Q: The target is a response regulator transcription factor from Sphingobacteriales, possibly just one domain of it: MVKRILIIEDDPGILELLYFIFETEGYKVDGFLKGKSAADITLLKPDLIILDIRIEGFAQTGDQICADLKAIIPPYNTPVLLLSAEKNLSQLAAACFSDSFLAKPFDLNTLLKRVSELAA

The starting binder is a nanobody, numbered sequentially along its chain: QVQLVESGGGLVQTGGSLRLSCAASGRTSDILETGWFRQAPGKEREFVSSITRLLGRTFYANSVKGRFTISRDNAKNTVYLQMNSLKAEDTAVYYCAAATRFPRDRDAPENYAYWGQGTQVTVSS

Predicted starting complex, target first:
């Protein structure tokens, strides 16, 4: 079964790199420069969600979107990884109940390992 | 928004070559991938080729692999389709299309936000 990753990342260079890397690893990827609400994300039925915290031009930050995903009733179980340069990333991740987080700049092998464990 | 203008279509003999151009203007920084589709009379638009904006990864439909080459000139915001060894089956209106996201299915027309007006390519014997 091919796993599906949804990525919201407003840096086009990082987004294209992630799209290439995860496709090479056998994932199907939807990559967005612009933010999407929790409701819109669920409609795409991803197996893993990767969110930047700062999303230019969108009303919510990635941690706020994550909090909305985690508040869905009945529970929405798709894991969320926060990928961000924010100094308080670990605190934001804890507050929104993300499944994992990784700071930018990131090690590519660390990211791939984290994603494979979350998407398993 | 984004405007796409195709040029370079025309009439050519079987075995010949044409180069199509797609010039983008407006908010071109929103473009992540640019591609070519074609539509023959009575048929649906079909994917031909695409190229990603930053890494320049290229993709081709099986029917054109080895004959067509997509390329990009970032300074001119222009994407090119070099079409060699043309066949009668290549006759179609060719459309440039731009995606503002990376879709699961790059060969689906609904995943492209902007479209040019099209340029006719006619291959005769």
């Amino acid at each position: 079964m091919v796993k599906r990753i949804l990525i919201i990342e407003d840096d086009p260079g990082i987004l294209e790199l992630l799209y290439f890397i995860f496709e090479t690893e056998g994932y199907k990827v939807d990559g967005f420069l612009k933010g999407k609400s929790a409701a819109d994300i669920t409609l795409l039925k991803p197996d893993l969600i990767i969110l930047d915290i700062r999303i230019e031009g969108f009303a919510q930050t990635g941690d706020q979107i994550c909090a909305d995903l985690k508040a869905i009733i009945p529970p929405y179980n798709t894991p969320v990884l926060l990928l961000s340069a924010e100094k308080n990333l670990s605190q934001l991740a804890a507050a929104c109940f993300s499944d994992s987080f990784l700071a930018k700049p990131f090690d590519l092998n660390t990211l791939l390992k984290r994603v494979s464990e979350l998407a398993a | 928004q984004v405007q796409l203008v195709e040029s370079g279509g025309g009439l050519v003999q079987t075995g010949g070559s044409l180069r199509l151009s797609c010039a983008a203007s407006g908010r071109t920084s929103d473009i992540l991938e640019t591609g070519w589709f074609r539509q023959a009379p009575g048929k649906e638009r079909e994917f031909v080729s695409s190229i990603t904006r930053l890494l320049g990864r290229t993709f081709y439909a099986n029917s054109v692999k080895g004959r067509f080459t997509i390329s990009r000139d970032n300074a001119k915001n222009t994407v090119y389709l070099q079409m060699n060894s043309l066949k009668a089956e290549d006759t179609a209106v060719y459309y440039c299309a731009a995606a503002t996201r990376f879709p699961r299915d790059r060969d689906a027309p609904e995943n492209y936000a902007y479209w040019g007006q099209g340029t006719q390519v006619t291959v005769s014997s």

Where do they meet?

A: The target offers a helical face running from Pro12 to Glu23, strand residues Arg4 and Lys28 through Phe32, and a loop carrying Leu33 and Lys34. The binder's CDR2 lies against the helix, CDR3 spans helix and strands, and CDR1 reaches the loop. Every structure and outcome here is computed, with no laboratory measurement behind it. Each mutant is compared with the template, meaning the best design so far.

Q: What does D30Y do? The binder's Asp30, in CDR1, only grazes target Lys34.

A: It comes out behind in the prediction. The tyrosine merely brushes target Leu33, so the swap probably gives up a negative charge near the lysine for little in return.

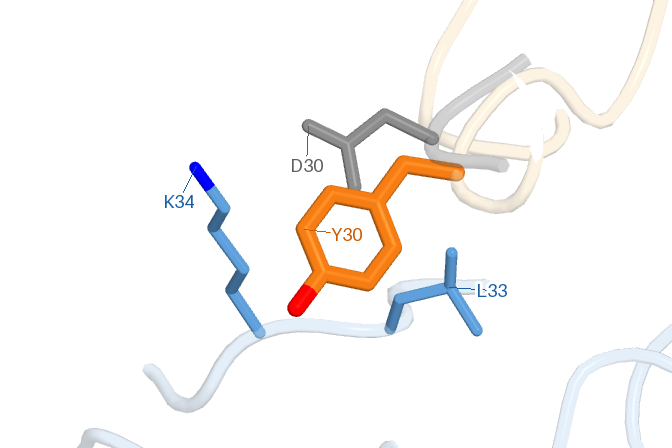
D30Y beside target Leu33 and Lys34, with the old side chain gray, the new one orange and target residues blue. Only one of the repeated predictions is pictured each time, with dashes for its possible hydrogen bonds; the description keeps to bonds found in a majority of the models.

Q: What about L54G, F102V and R104L together? In CDR2, Leu54 rests on target Pro12 and its backbone hydrogen-bonds to Glu16. In CDR3, Phe102 nestles among target Leu15, Glu16, Tyr19 and Gly31. Arg104 lies along target Arg4, Lys28 and Asp30, forming a salt bridge with the aspartate.

A: The calculation strongly disfavors this mutant and finds no reliable way to dock it. Lost side-chain contact is a plausible cause, but the blame cannot be assigned to one swap.

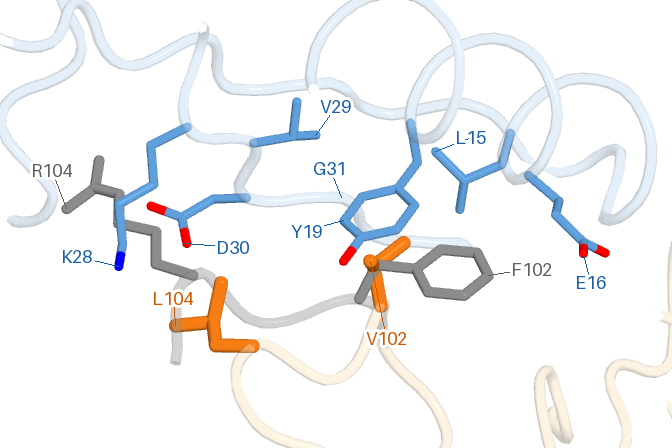
F102V and R104L with target Leu15, Glu16, Tyr19 and Lys28 through Gly31.

Q: And T100E? Thr100, in CDR3, makes only glancing contact with target Leu33.

A: This is a better predicted binder and becomes the template. Glu100 has no consistent target contact, but binder Asp30 now forms a salt bridge with target Lys34. The benefit may be indirect, through the way the loops settle.

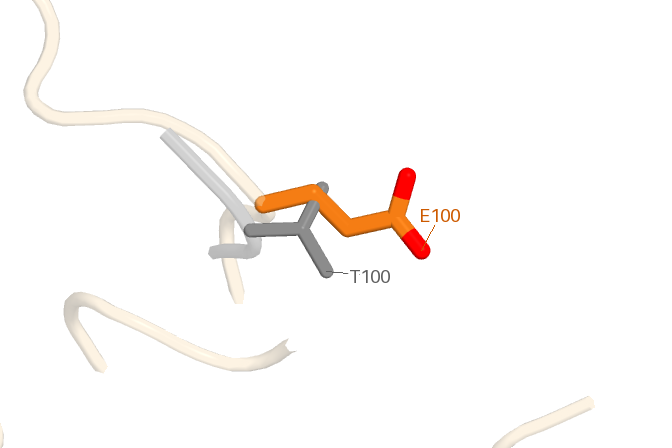
T100E, with no target residue near enough to be drawn.

Q: How does L32G fare? The binder's Leu32, in CDR1, leans against target Leu33.

A: It is predicted to be very harmful, and the complex loses any dependable arrangement. Glycine removes the hydrophobic contact and makes the backbone more flexible, either of which could unsettle this edge of the interface.

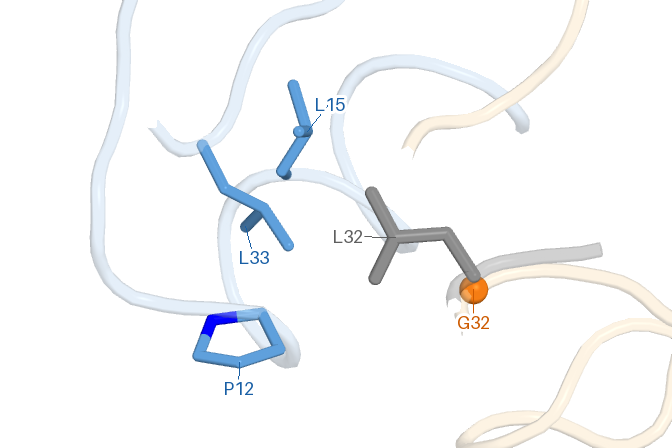
L32G with target Pro12, Leu15 and Leu33.

Q: What happens with R106T? Arg106, in CDR3, hydrogen-bonds to target Tyr19 and forms a salt bridge with Glu23.

A: The mutant falls behind in the prediction. Threonine just skims Tyr19, apparently lacking the reach and charge to serve both partners.

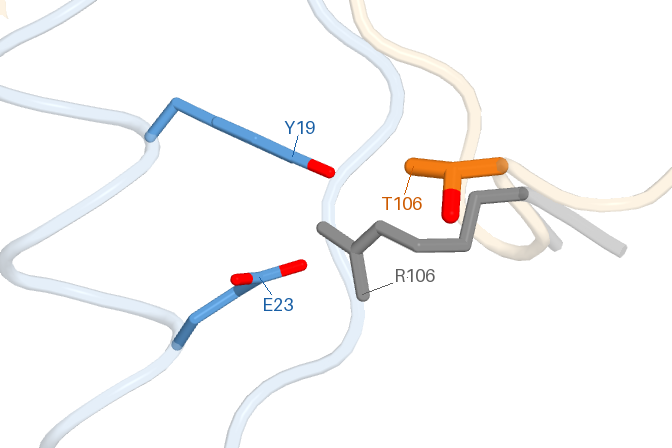
R106T with target Tyr19 and Glu23.

Q: What about F102W? The Phe102 ring sits against target Leu15, Glu16 and Tyr19, while its backbone hydrogen-bonds to that of Gly31.

A: It is a much poorer predicted binder, with no trustworthy placement on the target. Tryptophan is aromatic too, but its larger ring may not fit between helix and strand.

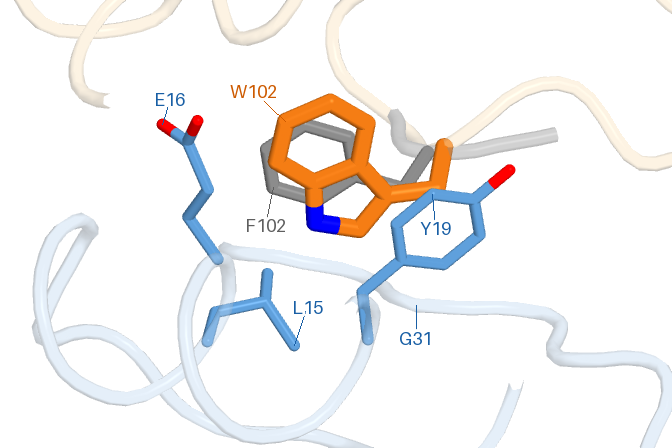
F102W with target Leu15, Glu16, Tyr19 and Gly31.

Q: And R57W? Arg57, in CDR2, lies across target Phe20 and makes a salt bridge with Glu23.

A: The calculation disfavors it. Tryptophan spreads over target Tyr19, Phe20, Glu23 and Thr24, but the salt bridge goes. So do backbone hydrogen bonds from binder Pro103 to target Tyr19 and from binder Arg104 to target Asp30. Broader contact seems not to repay those polar losses.

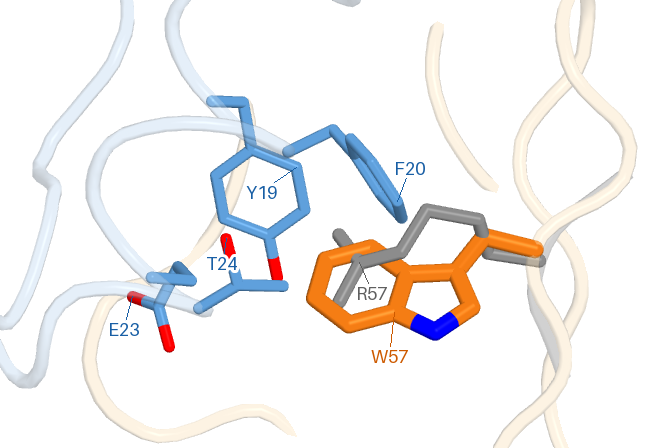
R57W with target Tyr19, Phe20, Glu23 and Thr24.

Q: What does R57K do to that same contact with target Phe20 and Glu23?

A: It is predicted to be harmful. Lysine keeps the Phe20 contact but misses Glu23. Binder Arg106 also loses its bridge to Glu23, and binder Arg104 loses a backbone hydrogen bond with target Val29. Positive charge alone appears insufficient, and arginine's longer reach and broad tip probably matter.

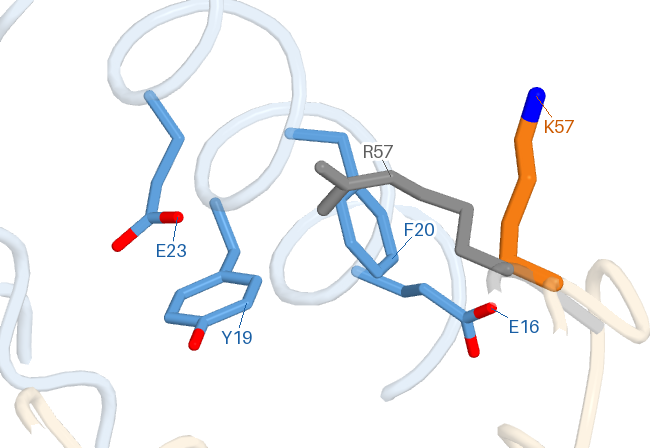
R57K with target Glu16, Tyr19, Phe20 and Glu23.

Q: How about F102S, replacing the ring held among target Leu15, Glu16 and Tyr19?

A: It comes out far behind in the prediction, and no convincing complex emerges. A small polar side chain would likely leave that space unfilled.

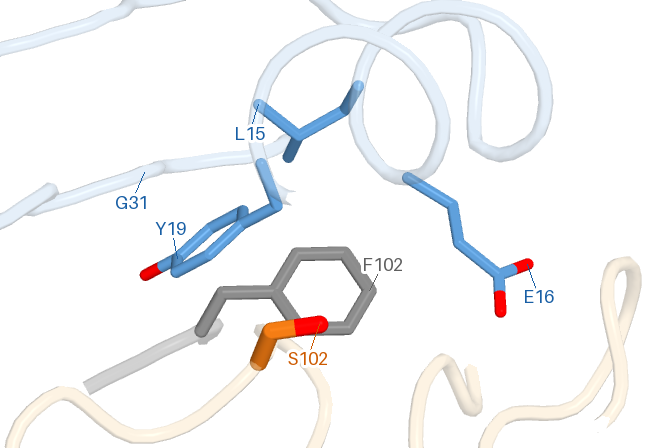
F102S with target Leu15, Glu16, Tyr19 and Gly31.

Q: What of L55H? Leu55, in CDR2, touches target Glu16 and Phe20, and its backbone hydrogen-bonds to Glu16.

A: The calculation strongly disfavors it. Histidine retains the backbone bond and adds a side-chain hydrogen bond to Glu16, but no longer touches Phe20. This suggests that hydrophobic cover for Phe20 is worth more than the extra polar bond.

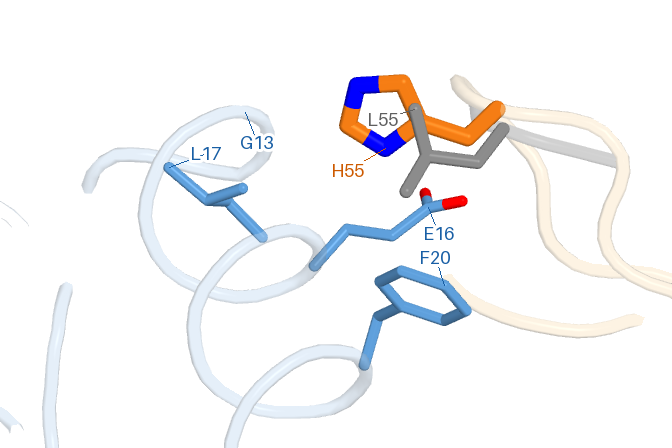
L55H with target Gly13, Glu16, Leu17 and Phe20.

Q: What if L55F, R57K and F102P come together? Leu55 and Arg57 share target Phe20, Arg57 pairs with Glu23, and Phe102 hydrogen-bonds to Gly31 while contacting Leu15, Glu16 and Tyr19.

A: The combination is predicted to be very harmful, leaving the binder's position uncertain. Proline lacks both the aromatic ring and a backbone NH, and R57K is already unfavorable alone. The effect of L55F cannot be separated out.

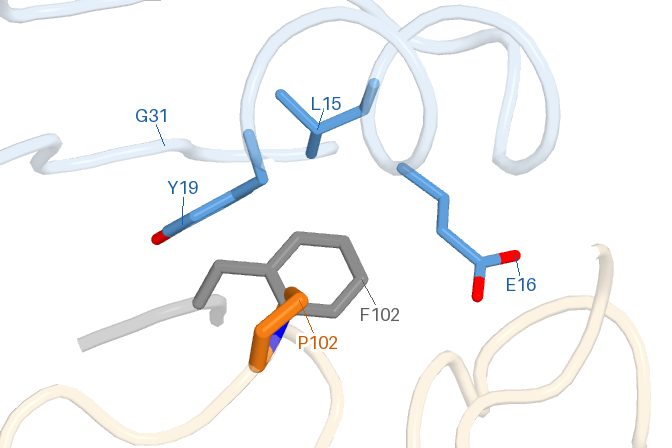
F102P with target Leu15, Glu16, Tyr19 and Gly31.

Q: And L54F? Leu54 rests against target Pro12, with its backbone bonded to Glu16.

A: It is predicted to be harmless but no real help, so the template stays. Phenylalanine keeps both interactions and extends over target Gly13 and Glu16. There seems to be room for a larger hydrophobic group, without a reward for it.

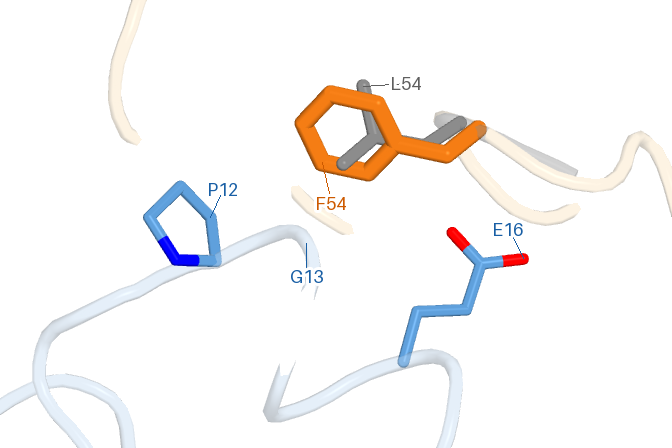
L54F with target Pro12, Gly13 and Glu16.

Q: What does F102R do, where the ring meets target Leu15, Glu16 and Tyr19?

A: It yields a much poorer predicted binder that cannot be placed with confidence. Although Glu16 is close, a long charged chain probably cannot replace a compact nonpolar ring. Together with tryptophan and serine, this points to a close fit for phenylalanine.

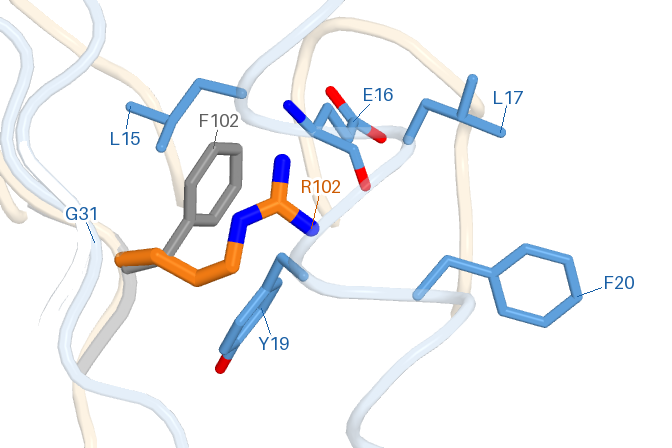
F102R laid onto the template's pose, with target Leu15, Glu16, Leu17, Tyr19, Phe20 and Gly31.

Q: How does T52S fare? Thr52, in CDR2, hydrogen-bonds to target Glu16.

A: It comes out about level in the prediction and is not carried forward. Serine makes the same bond, so the hydroxyl seems to count for more than threonine's methyl group.

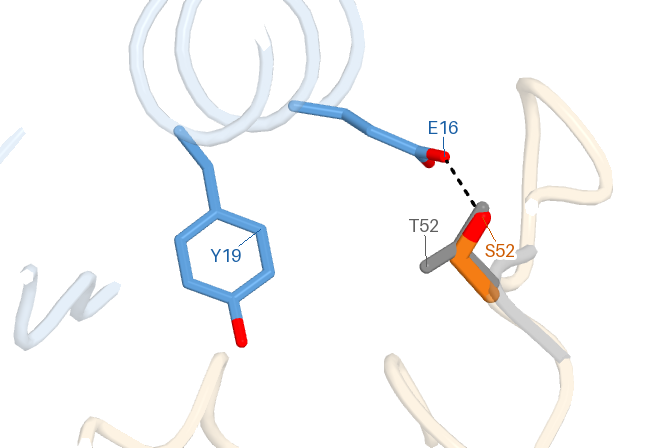
T52S with target Glu16 and Tyr19.

Q: What about R104P? Arg104 has a salt bridge to target Asp30, backbone hydrogen bonds with Val29 and Asp30, and a hydrogen bond to the Leu44 backbone. It also lies against target Lys28 and the similarly charged Arg4.

A: The calculation favors it, and it becomes the template. Proline gives up those bonds, but sits against target Arg4 and Asp30 and hydrogen-bonds to Lys28 through its backbone. Binder Glu33 also gains a hydrogen bond to target Tyr19. Relief of charge repulsion and a stiffer CDR3 may outweigh the lost salt bridge.

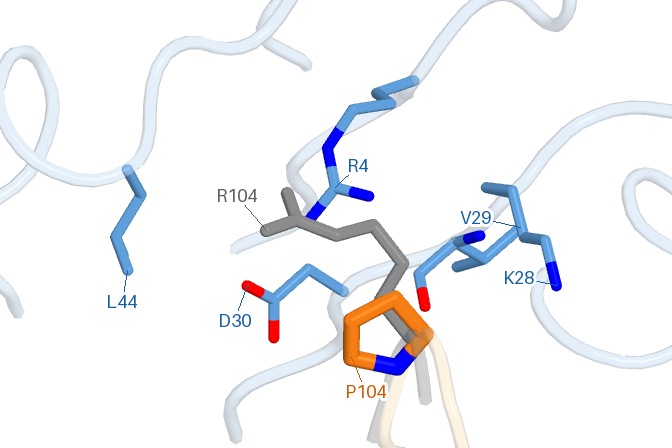
R104P with target Arg4, Lys28, Val29, Asp30 and Leu44.

Q: And L54G alone, at the leucine that touches target Pro12 and bonds to Glu16?

A: It is a poorer predicted binder. The backbone bond to Glu16 survives, but the Pro12 contact disappears, as does binder Pro104's hydrogen bond to target Lys28. Since phenylalanine is tolerated here, the position seems to need some hydrophobic bulk against Pro12.

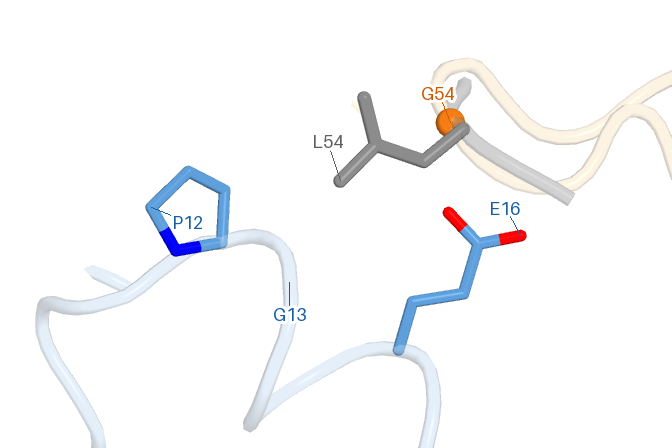
L54G with target Pro12, Gly13 and Glu16.

Q: What about D30G, A99L and R101Y together? Binder Asp30 has its salt bridge with target Lys34. In CDR3, Ala99 has no regular target contact, while Arg101 pairs with target Asp30 and lies against Phe32.

A: This mutant comes out ahead in the prediction, and all three swaps enter the template. Both salt bridges go. Gly30 lightly touches target Leu33, Leu99 makes no lasting target contact, and Tyr101 rests on target Phe32. Binder Thr52 now presses against target Glu16, binder Pro104 trades contact with target Arg4 for Lys28, and binder Glu33 loses its bond to Tyr19. Ring-to-ring contact at Phe32 or reshaped loops could explain the gain, but no single swap can be credited.

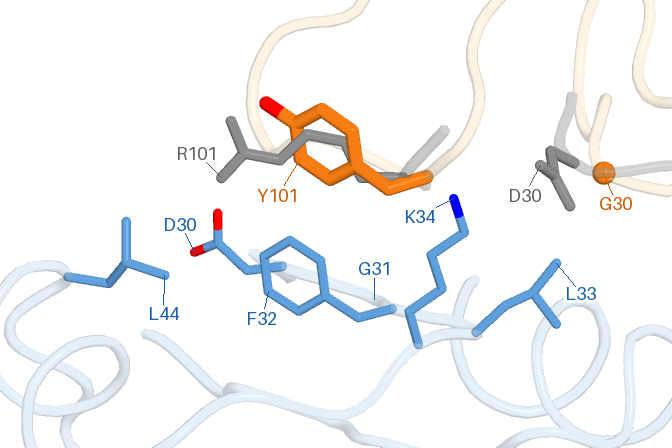
R101Y and D30G with target Asp30 through Lys34 and Leu44.

Q: How does R57K fare in this template, where Arg57 still touches target Phe20 and pairs with Glu23?

A: It is disfavored by the calculation. Lysine again holds Phe20 without bridging to Glu23. Binder Thr52 and Phe59 gain contact with Phe20, which apparently does not make up for the missing salt bridge.

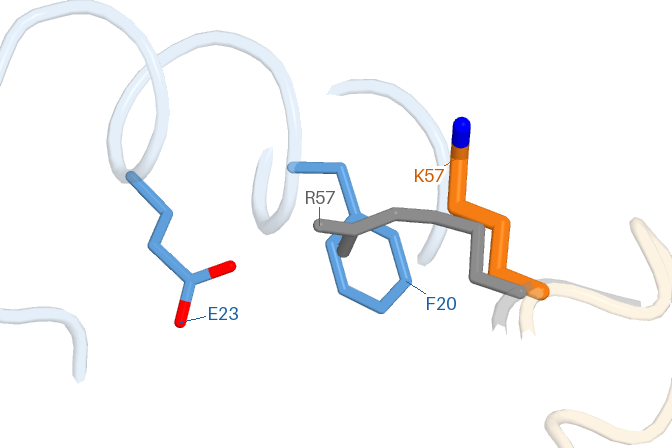
R57K with target Phe20 and Glu23.

Q: Which design is best overall?

A: The one carrying D30G, A99L, T100E, R101Y and R104P. It is a far better predicted binder than the start, and its interface is modelled with confidence.

Its sequence is: QVQLVESGGGLVQTGGSLRLSCAASGRTSGILETGWFRQAPGKEREFVSSITRLLGRTFYANSVKGRFTISRDNAKNTVYLQMNSLKAEDTAVYYCAALEYFPPDRDAPENYAYWGQGTQVTVSS

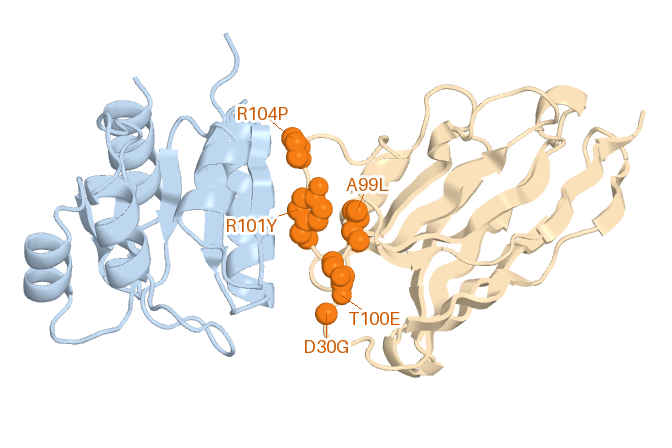
The whole final complex, with the target pale blue, the binder pale orange and side chains that differ from the start as orange spheres.

Q: What does this target want from a binder?

A: The predictions favor hydrophobic anchors with well-placed polar groups around them. Binder Phe102 belongs among target Leu15, Glu16 and Tyr19, with its backbone bonded to Gly31. Binder Leu55 should cover target Phe20, and binder Leu32 should meet target Leu33. Position 54 takes leucine or phenylalanine against target Pro12.

Target Glu16 is well served by a hydroxyl at binder position 52 and by the backbone at 54 and 55. Target Glu23 calls for arginines at 57 and 106, the latter also bonding to Tyr19.

Along the strands, the calculation prefers proline to arginine at binder position 104, near target Arg4 and Lys28. The best design also pairs binder Asp105 with Lys28 and sets Tyr101 against target Phe32, though neither is tested alone. Glu100 is predicted to help without a steady contact of its own.

The predictions argue against replacing Phe102, cutting Leu32 or Leu54 down to glycine, putting histidine at 55 or tyrosine at 30, and giving up either arginine facing Glu23. Extra contact or an added hydrogen bond is not favored when it costs one of these anchors.